Side-chain substitutions in a minibinder against a bacterial RidA family protein

The starting design was a helical minibinder of 65 residues, and the prediction could not settle on how it sat against its target, a bacterial RidA family protein. All structures and outcomes described here were computed, and none was tested by experiment.

Target sequence: MSDDIQRYPSSLPFPFSRAVRAGGFLFLSGQVPMSPSGEVVRGDIQTQTEAVMARIGETLESCGARFDQLVKVTVWLSDMAHFAGFNEVYQRHVQGALPVRSTVTAGLALGVDVEVEVQAWVGEG

Starting binder sequence: GPLPPNAELYLAWLLYQLERAEGPAEARRIIDRFFGDPFYLRAFNITPEDIREIRAILRRMGVLQ

A model of the two together, with the target as the first chain:
Amino acid sequence: MSDDIQRYPSSLPFPFSRAVRAGGFLFLSGQVPMSPSGEVVRGDIQTQTEAVMARIGETLESCGARFDQLVKVTVWLSDMAHFAGFNEVYQRHVQGALPVRSTVTAGLALGVDVEVEVQAWVGEG
Amino acid sequence: GPLPPNAELYLAWLLYQLERAEGPAEARRIIDRFFGDPFYLRAFNITPEDIREIRAILRRMGVLQ
Repeated sequence: MSDDIQRYPSSLPFPFSRAVRAGGFLFLSGQVPMSPSGEVVRGDIQTQTEAVMARIGETLESCGARFDQLVKVTVWLSDMAHFAGFNEVYQRHVQGALPVRSTVTAGLALGVDVEVEVQAWVGEG
Repeated sequence: GPLPPNAELYLAWLLYQLERAEGPAEARRIIDRFFGDPFYLRAFNITPEDIREIRAILRRMGVLQ
């Protein structure tokens, strides 16, 4: 029998999984702008969004998934003034297979301007 | 003395970054950020006492002088 829930552990020391697969979907933890070494990435919104999308891509790949399998994306911005700059980078990564999306403002930890959470369909492929 | 849970996570995150640092200059910048960056400190509710304890731990590990 297959395991109904598969958890992909995080290399970071925080109390959450990198991703969880359940019911044919893959759920990723929200990503903030962070380098491979775990350091916060500072800079303009384009720089921060590149770091976020790179981490999402790395996690998807490590779980056997691709950007074109994303079905839902949630975006938190520190200020809606970042909307255009975020979209500029975001659309290059999700071209052709656009997921549904919510984009809202929120106070974000660590002084970052963006956080992105995604879900992918990975079921009967 | 023992660190509270939030400071234990903070130390774990610091050590995670130090393990991946590319040389002494980067390691120093990482340490300086963890002891002085107000966004880091606020996110983990790190007190001056927590900093003193973490500093003592790093000295015992040979990470600080």

Each candidate carried one substitution in the binder and was compared with the best design so far. A substitution was carried forward only when it improved on that design.

The first candidate had asparagine in place of Phe39, in the binder's third helix, where the phenylalanine had no reliably assigned partners. Predicted affinity stayed about the same. Exchanging an aromatic ring for a small amide left the binder's placement uncertain, and the starting design was retained.

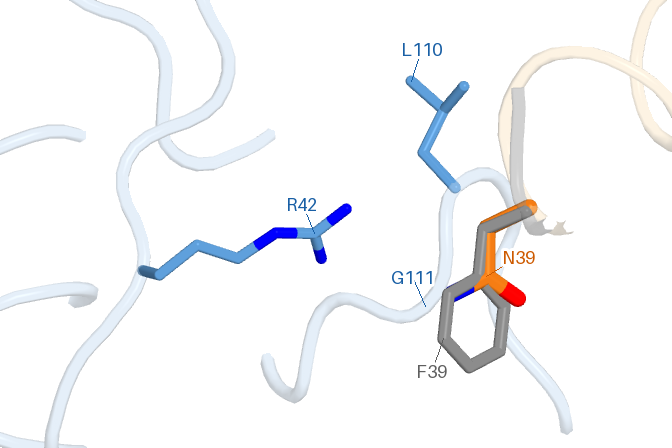
Asparagine (orange) in place of binder Phe39 (gray), with target Arg42, Leu110 and Gly111 in blue. In every panel, a dashed line is a polar contact in that particular model; some don't hold up in repeat predictions, and the text doesn't count them.

Phenylalanine in place of Tyr40 removed a hydroxyl from the next residue of that helix. The predicted effect was negative. A hydrogen bond may have been lost, but neither design was docked reliably enough to show one.

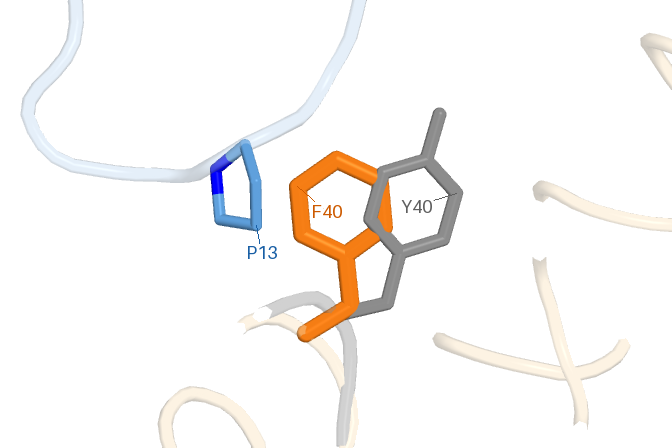
Phenylalanine in place of Tyr40, with target Pro13 and the old binder overlaid on the new pose.

A turn farther along, leucine in place of Phe44 kept the position hydrophobic while removing its ring. This candidate came out behind in the prediction. It had no settled orientation either, so contacts could not explain the result.

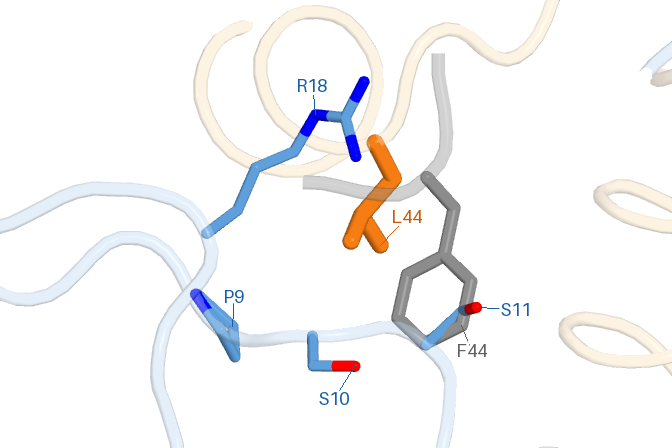
Leucine in place of Phe44, with target Pro9, Ser10, Ser11 and Arg18 and the old binder overlaid on the new pose.

In the first helix, arginine in place of Tyr16 exchanged an aromatic side chain for a flexible, positively charged one. The substitution was predicted to destabilize the complex. The binder's position remained unresolved, and so did the cause.

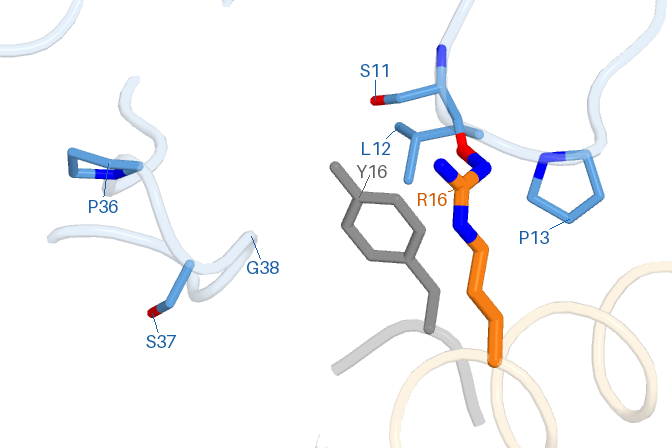
Arginine in place of Tyr16, with target residues including Leu12, Pro13 and Ser37.

Valine in place of Trp13, also in the first helix, reduced the largest side chain to a small branched one. Predicted affinity fell. Loss of nonpolar surface was a plausible reason, although no dependable interface was available to confirm it.

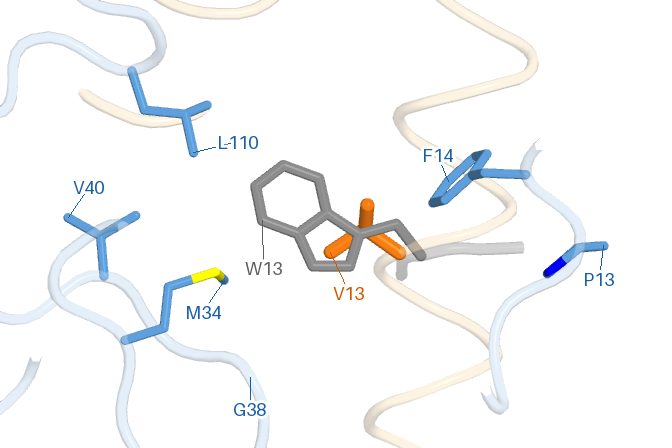
Valine in place of Trp13, with target residues including Phe14, Met34 and Val40.

The second helix received tyrosine in place of Arg33, which removed a positive charge and added a ring. This was expected to hurt binding. The arginine might have had a polar role that tyrosine could not fill, but the docking was again too uncertain to tell.

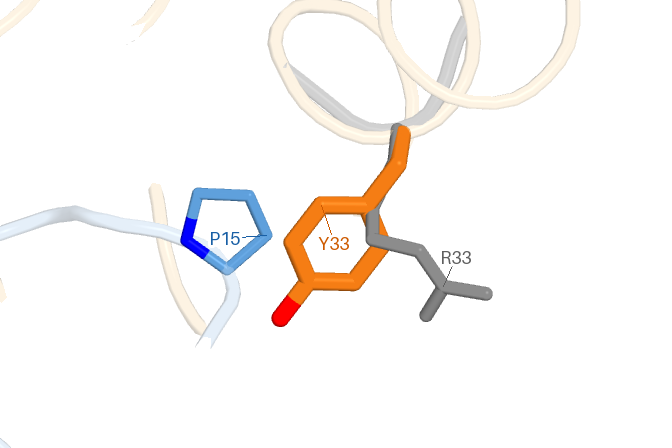
Tyrosine in place of Arg33, with target Pro15 and the old binder overlaid on the new pose.

Leucine in place of Trp13 offered the first helix a longer aliphatic side chain than valine had. The candidate came out behind the starting design in the prediction, with no clear placement. Hydrophobic character alone apparently did not replace the indole ring.

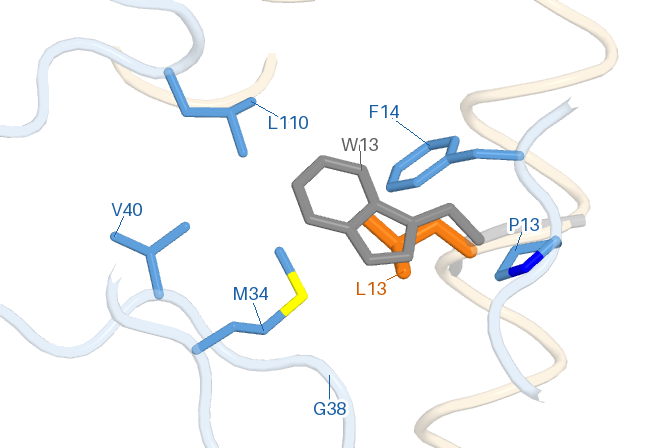
Leucine in place of Trp13, with target residues including Phe14, Met34 and Leu110.

Arginine in place of Trp13 supplied length and hydrogen bond donors, together with a charge. The predicted effect was negative, and the binding geometry stayed undefined. Taken with valine and leucine, this suggested that the position favored tryptophan's combination of a broad nonpolar face and a hydrogen bond donor.

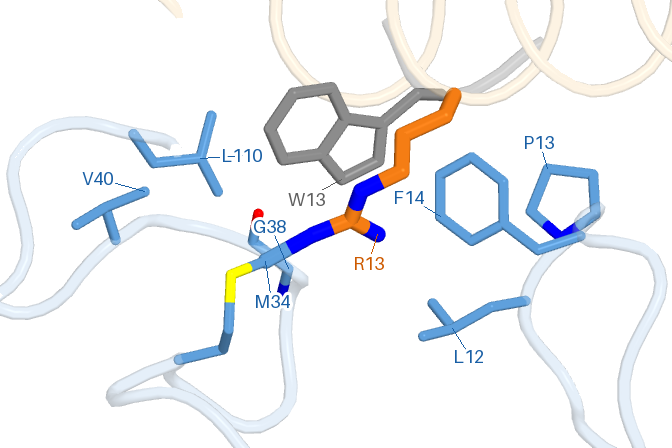
Arginine in place of Trp13, with target residues including Phe14, Gly38 and Val40.

One turn along the first helix, valine in place of Gln17 put a compact nonpolar group where a flexible amide had no assignable partners. Predicted affinity rose sharply, and this became the best design so far. The binder now took a defined position, with Val17 lying against target Gly38 and Glu39. Glycine leaves its backbone exposed, and valine probably fitted closely over this stretch of loop without the cost of stripping water from an amide.

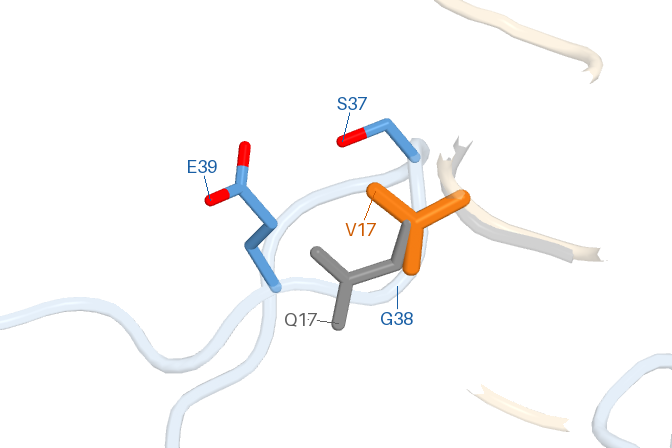
Valine in place of Gln17, with target Ser37, Gly38 and Glu39.

With Val17 carried forward, the next candidate had glutamate in place of Phe44, whose ring in the third helix rested against target Phe14. The substitution was predicted to destabilize the complex severely. The binder could no longer be placed with confidence, probably because a carboxylate was a poor partner for that nonpolar ring. The earlier leucine result was also consistent with a preference for an aromatic residue here.

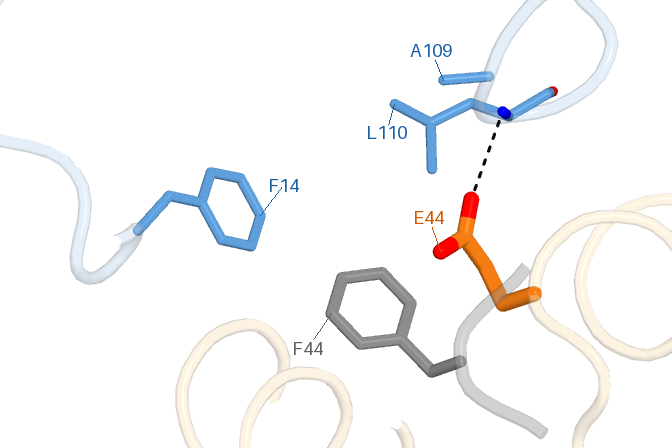
Glutamate in place of Phe44, with target Phe14, Ala109 and Leu110.

Phenylalanine in place of Ala43 enlarged a third-helix side chain that touched target Leu110. This candidate came out far behind in the prediction. The ring reached target Ala109 as well as Leu110, and binder Trp13 gained contact with target Met34. However, binder Tyr16 left target Ser37, and binder Arg33 lost its hydrogen bond to the backbone of target Val40. Binder Glu26 also moved away from the like charge of target Glu39. Such scattered changes suggested that the added bulk had shifted the whole binder, at a cost the new packing did not repay.

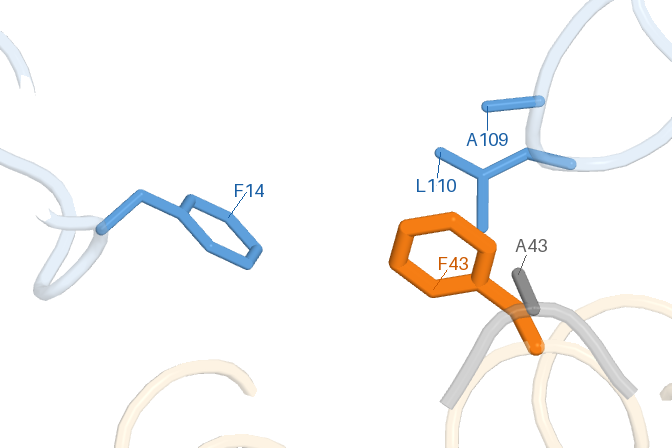
Phenylalanine in place of Ala43, with target Phe14, Ala109 and Leu110.

Aspartate in place of Glu26 shortened an acidic side chain in the second helix that lay near target Glu39. The predicted effect was positive, and Asp26 joined Val17 in the best design so far. The aspartate made no persistent contact with the target, and binder Tyr16 lost its contact with target Ser37. The likely benefit was reduced repulsion, since the shorter side chain could hold its negative charge farther from the target's.

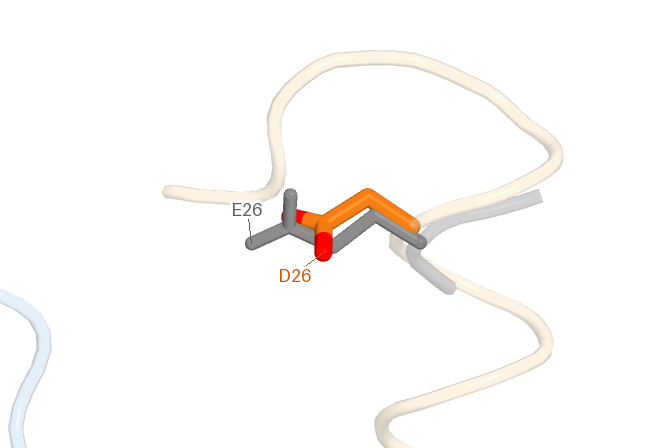
Aspartate in place of Glu26, with no target residue near enough to be drawn.

Threonine in place of Val17 kept the branched shape that met target Gly38 and Glu39, but exchanged a methyl group for a hydroxyl. Predicted affinity fell, so valine stayed. Threonine touched only Glu39, while binder Tyr16 picked up a contact with target Gly38. Since both threonine and glutamine trailed valine, the site appeared to prefer a side chain that was both compact and nonpolar.

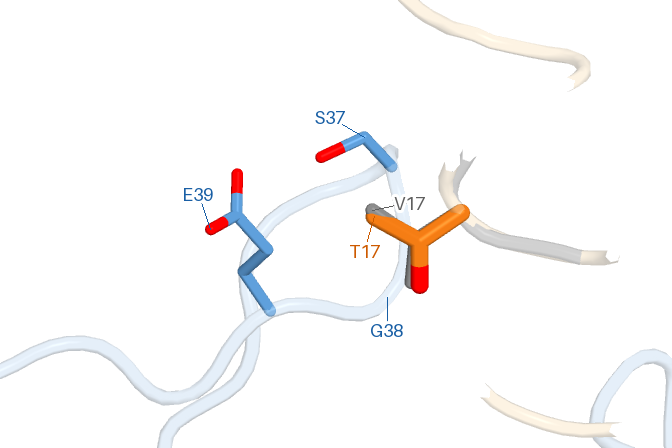
Threonine in place of Val17, with target Ser37, Gly38 and Glu39.

In the loop between the binder's second and third helices, glutamine in place of Asp37 neutralized a residue that formed a salt bridge with target Arg42. This was expected to hurt binding greatly. The candidate had no reliable orientation on the target, which suggested that the charge pair had helped to hold the binder in position.

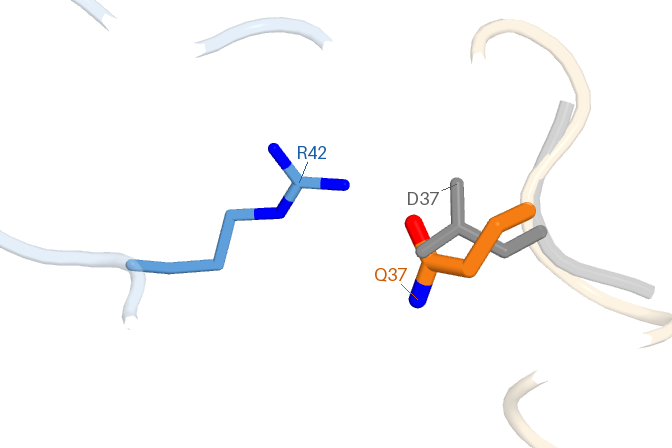
Glutamine in place of Asp37, with target Arg42 and the variant overlaid on the earlier design's pose.

Aspartate in place of Phe39 introduced a charge in the third helix where a ring had lain against target Leu110 and Gly111. The substitution was predicted to stabilize the complex, and it was carried forward with Val17 and Asp26. Asp39 preserved both contacts and added a salt bridge to target Arg42, so an extra polar partner for that arginine was the likely gain. Asparagine had made no clear difference here, but it was tried in a binder that lacked a settled position from which to make such a contact.

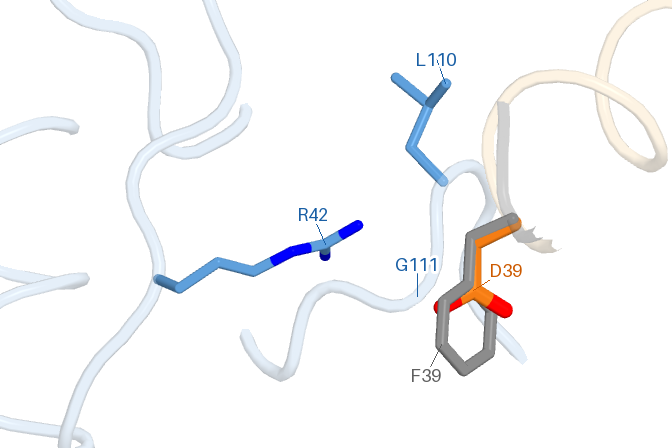
Aspartate in place of Phe39, with target Arg42, Leu110 and Gly111.

Serine in place of Asp39 then put a small neutral residue at the position that paired with target Arg42 and touched Leu110 and Gly111. Predicted affinity was essentially unchanged, and aspartate was retained. Serine formed hydrogen bonds to Arg42 and to the backbone of Leu110, and still packed against Leu110, though no longer against Gly111. These bonds apparently made up for the salt bridge, so the position did not seem to require a charge.

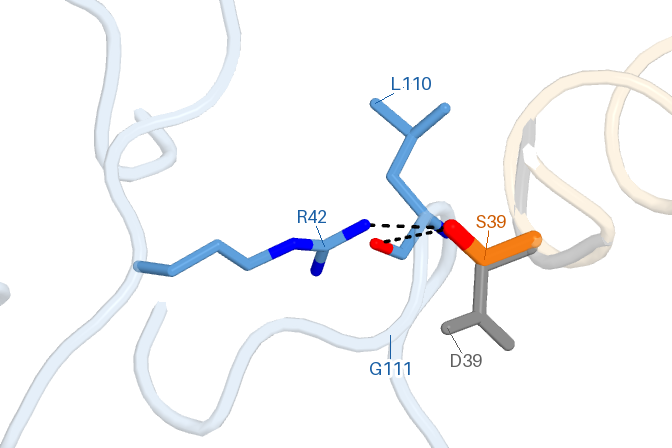
Serine in place of Asp39, with target Arg42, Leu110 and Gly111.

Tryptophan in place of Asp37 set a large ring at the loop position that was paired with target Arg42. The predicted effect was strongly negative. The indole lay against Arg42, but the salt bridge was gone. Binder Arg33 also lost its hydrogen bond to the backbone of target Val40, and its separation from the like charge of Arg42 evidently did not compensate. As with glutamine, the simplest inference was that this position needed a short acidic side chain.

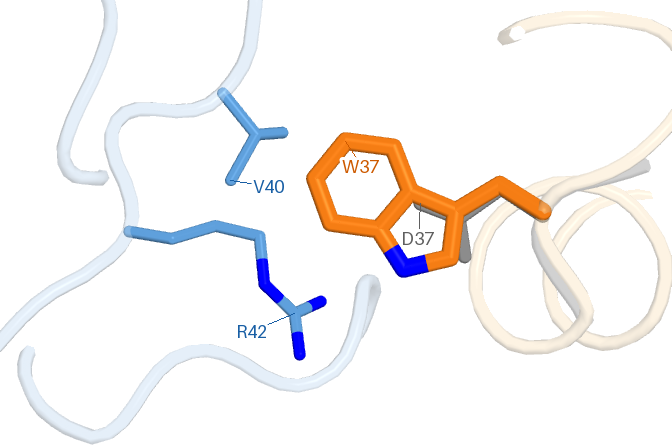
Tryptophan in place of Asp37, with target Val40 and Arg42.

The best design overall combined valine in place of Gln17, aspartate in place of Glu26 and aspartate in place of Phe39. It came out far ahead of the starting design in the prediction, with a confidently modelled interface.

Final binder sequence: GPLPPNAELYLAWLLYVLERAEGPADARRIIDRFFGDPDYLRAFNITPEDIREIRAILRRMGVLQ

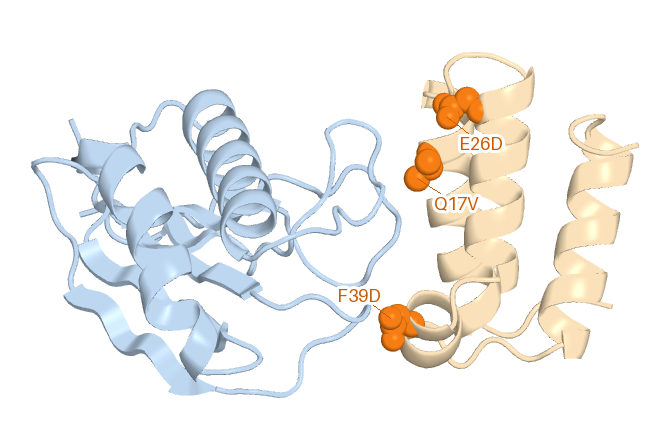
The whole final complex, with the target in pale blue, the binder in pale orange and the side chains that differ from the start as orange spheres.

The predictions favored a binder that matched both the nonpolar and the charged parts of a site made of target loops. In the first helix, Trp13 packed against target Phe14, Met34, Val40 and Leu110 and formed a hydrogen bond to the backbone of Gly38, while a compact nonpolar Val17 covered target Gly38 and Glu39. Binder Leu9, Ala12 and Tyr16 lined the target stretch from Leu12 to Phe14, and binder Arg20 touched target Ser37. In the third helix, the preferred residues were an aromatic Phe44 against target Phe14, a small Ala43 against target Leu110, and Tyr40, which both packed against target Val40 and formed a hydrogen bond to its backbone.

For the charged part, the predictions favored aspartate at binder position 37 and a small polar residue, aspartate or serine, at position 39, both engaging target Arg42. Binder Arg29 and Arg33 formed salt bridges with target Glu39, and Arg33 also bonded to the backbone of target Val40. The choices to avoid in the binder, as far as the predictions went, were a large ring at position 43, a polar residue at 17, a long acidic side chain at 26, loss of the charge at 33 or 37, removal of the hydroxyl at 40, and loss of the aromatic rings at 13, 16 and 44.